# A minibinder against a HicB family antitoxin

The binder covers a patch of the target formed by two helical stretches and their adjoining loops, where a tryptophan and leucines lie among polar side chains. The target is a type II toxin-antitoxin system HicB family antitoxin from a Caldilineaceae bacterium, possibly just one domain of it, and the binder is a helical protein of 72 residues. Every structure and binding effect described here is computed, not measured.

Target sequence: MNTQPFIYQIRVQGHFGNTLSEWFAPLRVCNEPTGEAALTGLMRDQAELYGVLLKLYNLNFTLIAVQRVATTDEHN

Starting binder: SESLEERLLRAKTPDEILSVFREIYREVREELGGASSERIKAVMRALGEEFLRQNPSPEGKEAFERFMRELQ

The two are predicted to dock like this:
Amino acid sequence: MNTQPFIYQIRVQGHFGNTLSEWFAPLRVCNEPTGEAALTGLMRDQAELYGVLLKLYNLNFTLIAVQRVATTDEHN
Amino acid sequence: SESLEERLLRAKTPDEILSVFREIYREVREELGGASSERIKAVMRALGEEFLRQNPSPEGKEAFERFMRELQ
């Protein structure tokens, strides 16, 4: 079972203002010109990832994608 | 620049904490412009419940319960 931390990028429809962006700290929130937002950060395990996804669901953001980003230890 | 958690923790009495919840509510309504009152209420519930989970206190619980009753 893989329990290593990975950096994830979570994409949702809509943008975050300052108040809601800080709710997701330390994840970095980038509002994109397309009308989407990307939340990026380290998840120490899948439970932490699902915790962030649950928070987004409870705030009624529409989930677009969840992507695992390569760490510095990953090749190719 | 000050997080939601920091703002709520600076407040000491239930009345002060309630006032901060009201400020956060106005900000969330503005940020989610066009959202239904039901969505705004759900957002405030999620924010307050998470704050109390991480920072349990009788004063915070009282303020949050009073705040959510105001939104009914």

Each mutant is made from the best binder so far, called the incumbent, and compared with it.

## The Thr19 helix and the neighbouring Leu59 patch

With L4Q and E31T, predicted binding suffers badly. In the incumbent, Leu4 of helix 1 rests against the target's Thr19 and Trp23, while Glu31 of helix 2 hydrogen-bonds to the backbone of target Asn18, Thr19 and Leu20. These begin a helix, where exposed amide groups suit a carboxylate. Threonine probably cannot reach them, though either edit could explain why the mutant has no reliable placement.

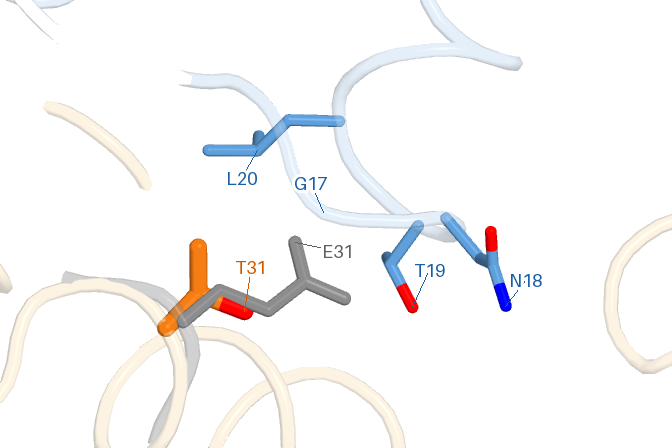
E31T laid onto the incumbent's pose, with the old side chain gray, the new one orange and target Gly17 to Leu20 blue. Each close-up shows one of several predicted models, with close polar atoms joined by dashes; only those that persist from model to model count as bonds in the text.

Per the model, E27Y with V43D probably lowers affinity sharply. The incumbent's Glu27, on helix 2, hydrogen-bonds to target Thr19, and its Val43, on helix 3, lies against target Leu59. Burying a charge beside a leucine is likely costly, but the mutant's position is too uncertain to confirm this.

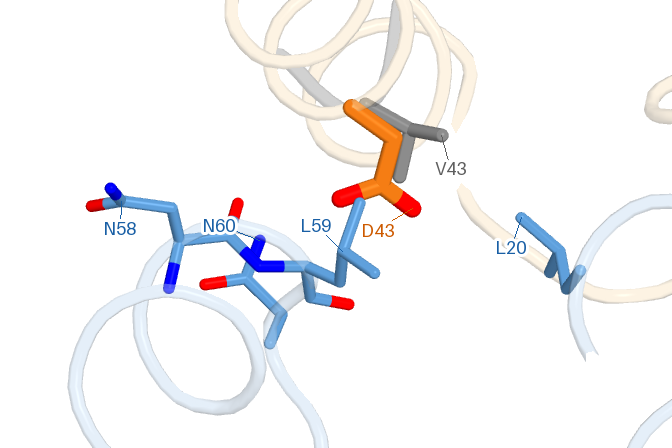
V43D laid onto the incumbent's pose, near target Leu20, Asn58, Leu59 and Asn60.

With E27L and E31S, the modelled association seems to deteriorate greatly, and no trustworthy complex emerges. Both edits remove carboxylates that engage the target around Thr19. Leucine's side chain cannot hydrogen-bond and serine is much shorter than glutamate, so this polar attachment plausibly comes undone.

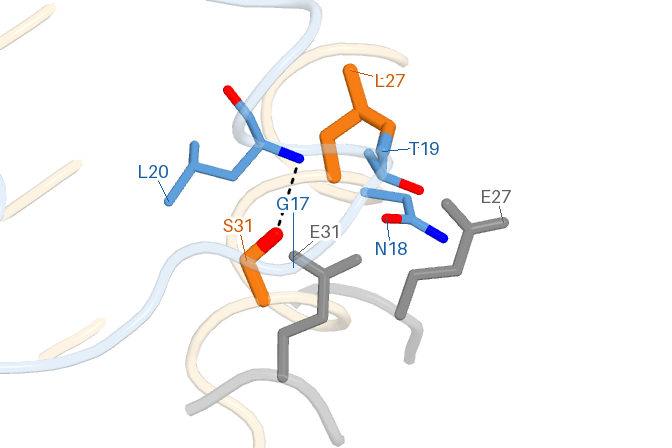
E31S and E27L beside target Gly17 to Leu20.

The L4Y and E50F mutant is expected to bind less avidly than the incumbent. Binder Leu4 and Glu50, the latter on helix 3, both touch target Trp23. Aromatic rings can pair well with tryptophan, but these may be too bulky here; their contacts remain unresolved.

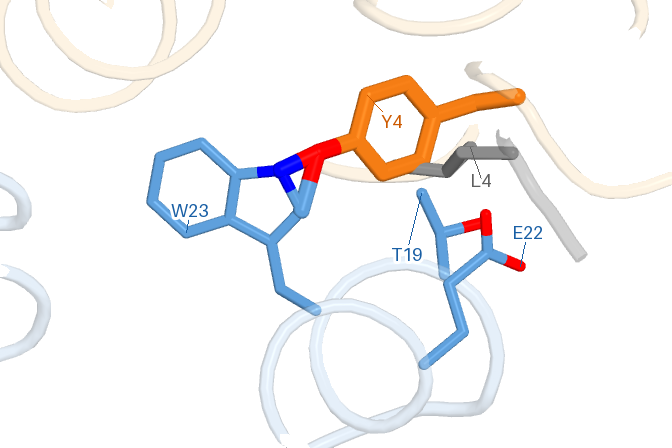
L4Y beside target Thr19, Glu22 and Trp23.

As for E27M with A46V, computed binding suffers, with no dependable docking. Methionine cannot keep Glu27's hydrogen bond to target Thr19 in the same way. Binder Ala46, on helix 3, only grazes target Trp23, Asn58 and Leu59, and a branched valine might crowd that space.

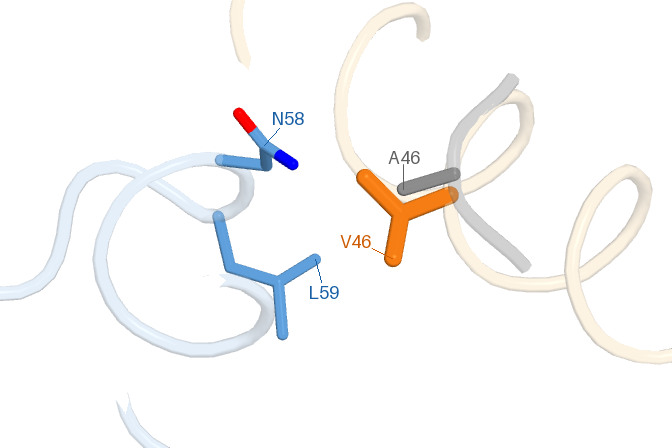
A46V beside target Asn58 and Leu59.

## Trp23 and the Asn60 loop

The model suggests that R39E with E50V lowers affinity substantially. The incumbent's Arg39, on helix 3, hydrogen-bonds to the backbone of target Leu59 and leans on Asn60. Glutamate cannot donate that bond, and valine puts a short nonpolar group where Glu50 meets target Trp23. With the mutant's placement uncertain, either could matter.

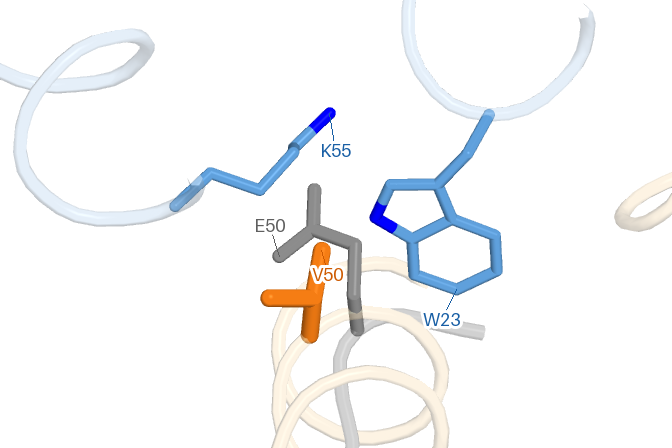
E50V beside target Trp23 and Lys55.

With E31M and R39K, the predicted association deteriorates severely and has no settled geometry. Methionine has roughly glutamate's reach without its carboxylate, and lysine keeps arginine's charge without its forked head. Every replacement of binder Glu31 so far accompanies a large loss, suggesting that its bonds to the target backbone matter, although it never changes alone.

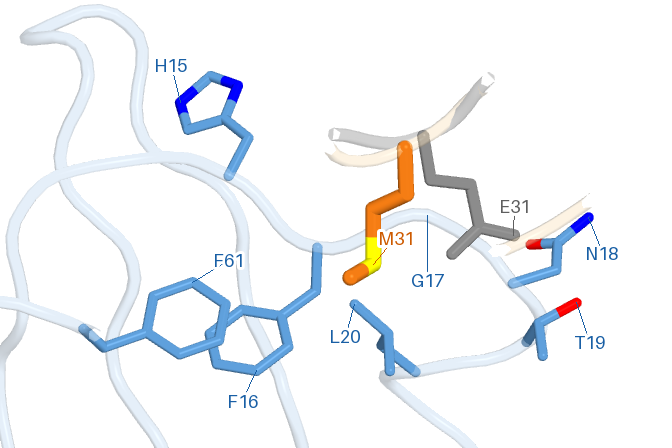
E31M laid onto the incumbent's pose, near target His15 to Leu20 and Phe61.

The R39E and E50M mutant should, by prediction, bind far less avidly than the incumbent. Offering target Trp23 a flexible methionine instead of valine still yields no credible complex. The shared charge reversal near target Leu59 is a suspect, but both R39E mutants also lose the acid at binder position 50.

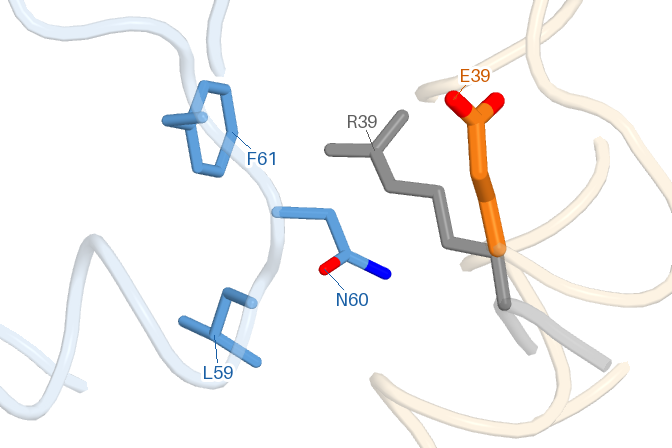
R39E beside target Leu59, Asn60 and Phe61.

In the case of S3Y with L47G, modelled binding weakens. Binder Ser3, in the opening loop, just brushes target Glu22, while Leu47 on helix 3 sits against target Trp23. Glycine removes that side chain and tends to loosen helices, a reasonable explanation that the poorly defined complex cannot confirm.

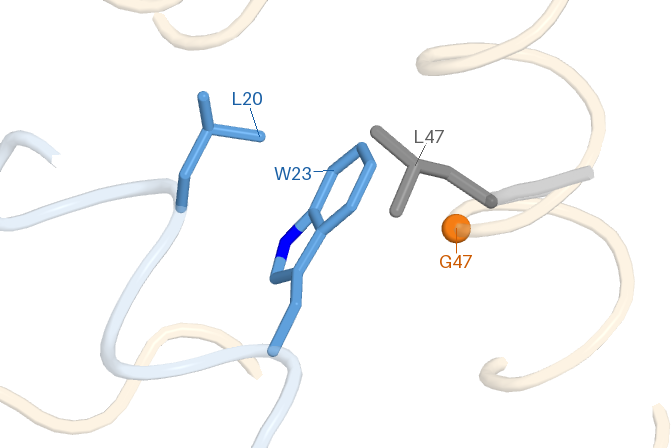
L47G beside target Leu20 and Trp23.

Per the model, L4T with R39Y probably reduces affinity. Threonine offers target Thr19 and Trp23 less nonpolar surface than Leu4 does, and a rigid tyrosine may miss the target Leu59 backbone that Arg39 reaches. The new contacts cannot be assigned, and the starting design remains the incumbent.

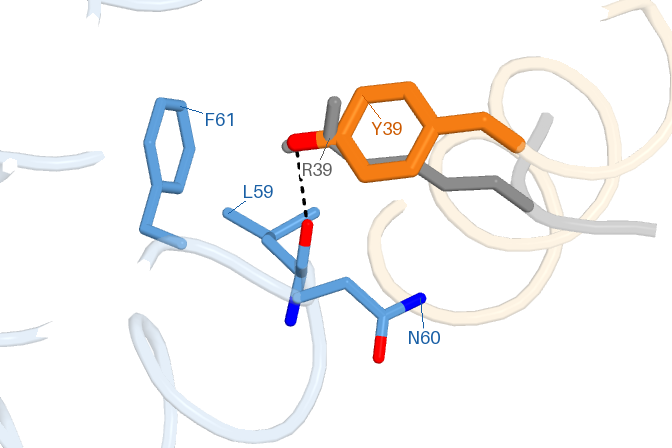
R39Y beside target Leu59, Asn60 and Phe61.

With E5L and A42R, the computed association seems to improve, and both edits carry forward. On helix 1, Glu5 has no lasting contact, whereas Leu5 settles against target Glu22 and Trp23, perhaps also relieving repulsion between acids. On helix 3, Ala42 skims target Asn58, and Arg42 only skims Asn58 and Asn60. Elsewhere, binder Ser3 gains a hydrogen bond to target Glu22 and binder Leu47 reaches target Leu20 and Leu59, while the binder loses Leu4's packing and Glu27's hydrogen bond. The contacts point toward Leu5, but neither edit is tested alone.

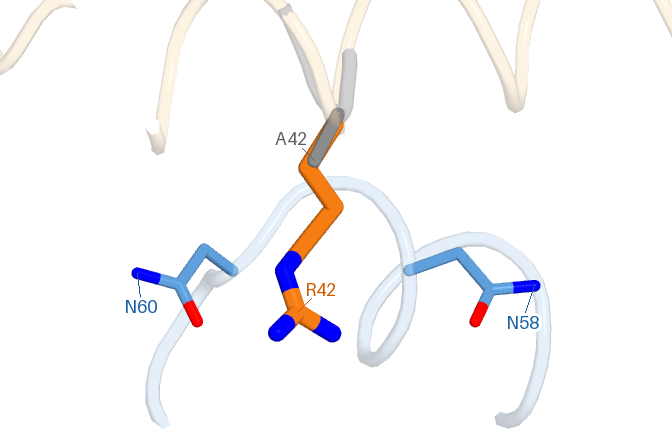
A42R beside target Asn58 and Asn60.

## Along the binder's third helix

The R39T and N55H mutant is predicted to bind less avidly than the new incumbent. Binder Arg39, now bonded to the backbone of target Asn60, becomes a threonine that merely touches that residue, and binder Ala46 loses contact with target Asn58. Binder loop position 55 makes no steady contact in either form, so the interface does not reveal its share.

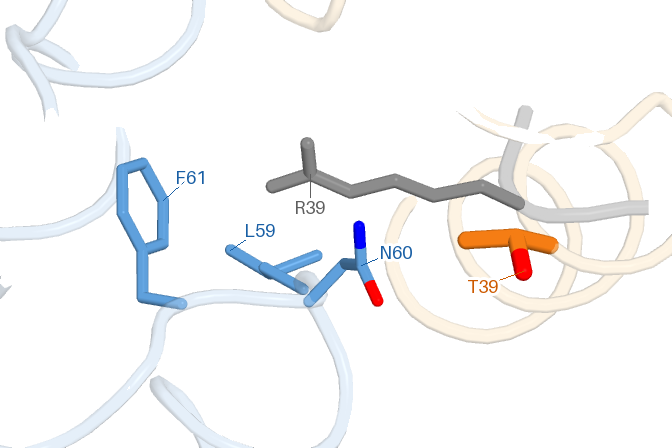
R39T beside target Leu59, Asn60 and Phe61.

On the matter of R42Q with E50Y, predicted binding suffers. Gln42 replaces a glancing contact with a hydrogen bond to target Asn60. Tyr50 retains Glu50's packing against target Lys55 and bonds to Asn58 and the backbone of Leu54 and Lys55. These gains do not explain the decline; losing a negative charge beside the lysine might.

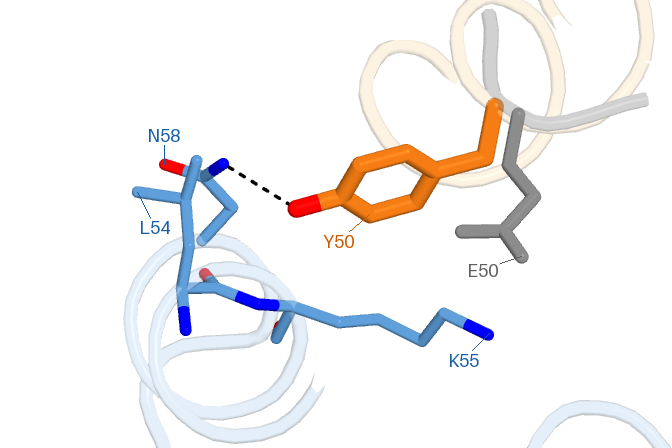
E50Y beside target Leu54, Lys55 and Asn58.

According to the model, L5M with V43S probably lowers affinity. The partners are unchanged: binder position 5 still meets target Glu22 and Trp23, and position 43 still meets target Leu59. The cause is therefore unclear, though methionine's flexibility or a serine hydroxyl against leucine could carry a cost.

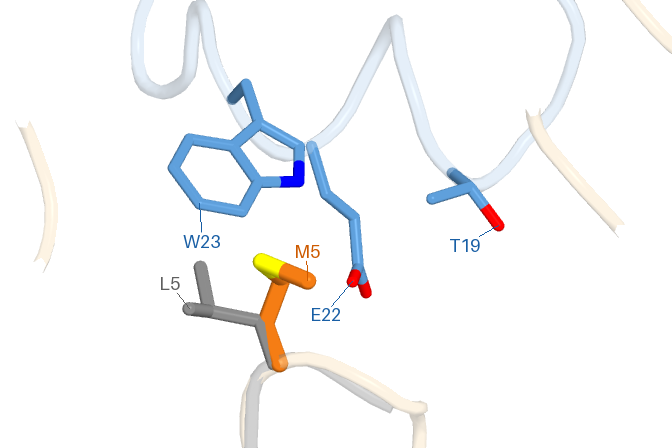
L5M beside target Thr19, Glu22 and Trp23.

With R39T and L47M, the modelled association appears to strengthen, making this the incumbent. Thr39 hydrogen-bonds to target Asn60 in place of arginine's backbone bond. Met47 keeps target Trp23 but gives up Leu20 and Leu59. Binder Arg42 now bonds to the backbone of target Asn58, binder Ala46 shifts from Asn58 to Trp23, and binder Glu50 gains a hydrogen bond to that tryptophan. Since R39T fares worse alongside N55H, its companion edit evidently matters.

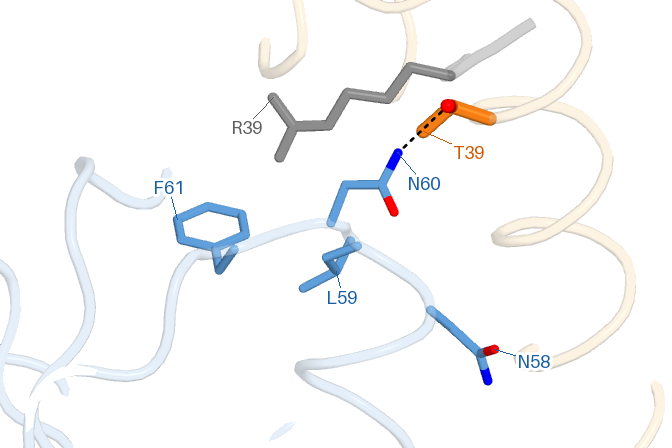
R39T beside target Asn58, Leu59, Asn60 and Phe61.

The V43A and E50D mutant is expected to bind more avidly than the incumbent, and replaces it. Ala43 barely reaches target Leu59, where valine sits snugly. Asp50 keeps both the hydrogen bond to target Trp23 and the salt bridge to Lys55. Binder Ala46 regains target Asn58, while binder Leu5 slips off Trp23. Shorter side chains may seat helix 3 better, with aspartate making the same bonds at less cost in flexibility.

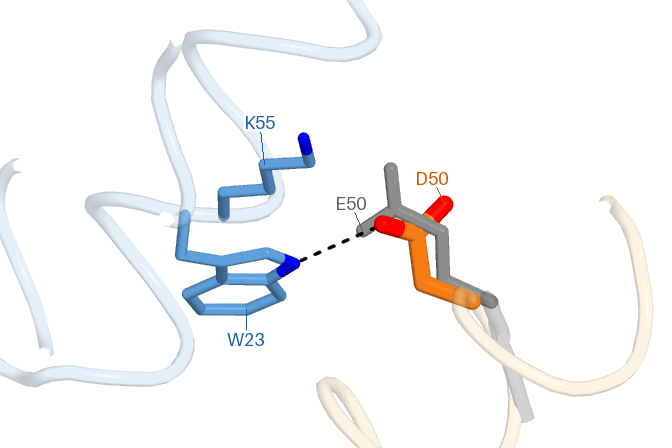
E50D beside target Trp23 and Lys55.

## Around Thr19, Leu20 and Trp23

As for T39R, A43V and M47L together, computed binding declines. These restore starting residues: Arg39 trades threonine's bond for backbone bonds to target Leu59 and Asn60, Val43 regains target Leu59, and Leu47 adds target Leu20 and Leu59 to Trp23. However, binder Arg42 loses its hold on target Asn58, and binder Leu32 leaves target Phe61. Those losses may outweigh the added packing, and the incumbent stays.

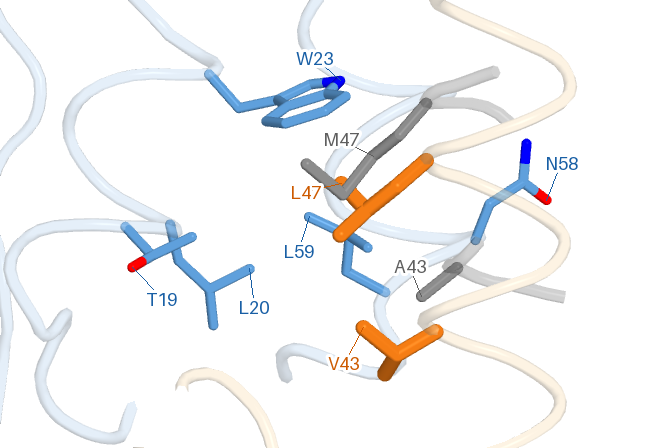
M47L and A43V beside target Thr19, Leu20, Trp23, Asn58 and Leu59.

Per the model, combining L9R, E27D and M47I probably boosts affinity, and all three are kept. Where Glu27 hardly reaches target Thr19, Asp27 touches it and forms a hydrogen bond, while binder Glu31 loses its bond to that side chain. Ile47 retains methionine's contact with target Trp23, and binder Leu5 returns to the same ring. Position 9 on helix 1 has no steady target contact before or after, so any contribution is probably indirect.

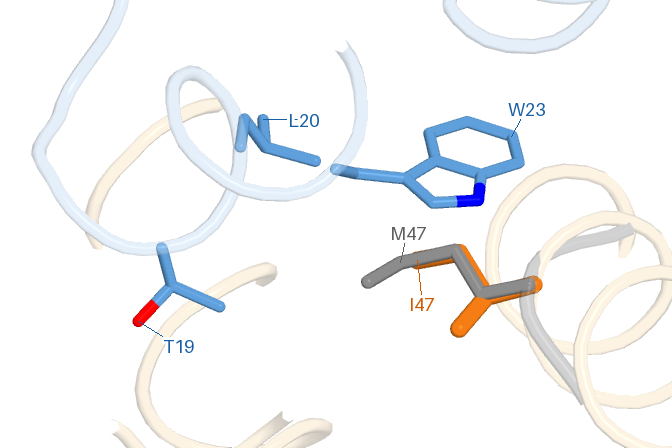
M47I beside target Thr19, Leu20 and Trp23.

## The whole interface

This last mutant is the best overall and is predicted to bind far better than the start. It carries E5L, L9R, E27D, R39T, A42R, V43A, L47I and E50D.

Final binder: SESLLERLRRAKTPDEILSVFREIYRDVREELGGASSETIKRAMRAIGEDFLRQNPSPEGKEAFERFMRELQ

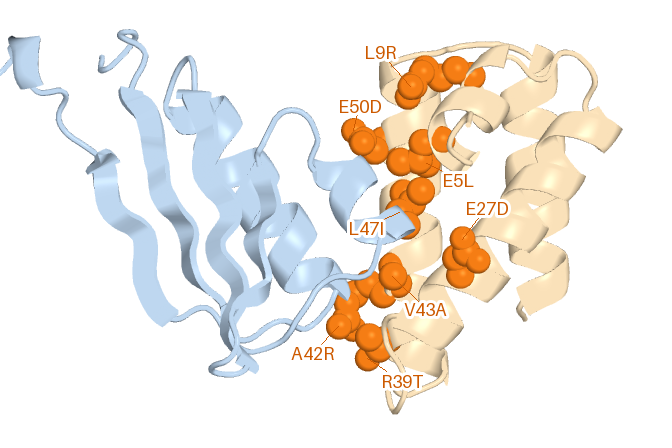
The final complex, with the target pale blue, the binder pale orange and side chains that differ from the start as orange spheres.

The predictions favor acids at the start of the target's Thr19 helix: binder Glu31 for the exposed backbone and Asp27 for the threonine. Beside them, the binder's nonpolar Val28 and Leu32 cover target Leu20, with Leu32 also reaching Phe61.

Around target Trp23, they favor aliphatic side chains, as in binder Leu5, Ala46 and Ile47, plus a short acid at position 50 that engages both the tryptophan and target Lys55. At the edges, binder Ser3 bonds to target Glu22 and binder Arg42 to the backbone of target Asn58. Small residues at binder positions 39 and 43 suit this combination.

The predictions disfavor mutants that remove the acids at binder positions 27, 31 or 50, put an acid at 39, make 43 polar or place glycine at 47. Because the edits always come in groups, each of these preferences is an inference. Extra contacts alone do not assure better predicted binding.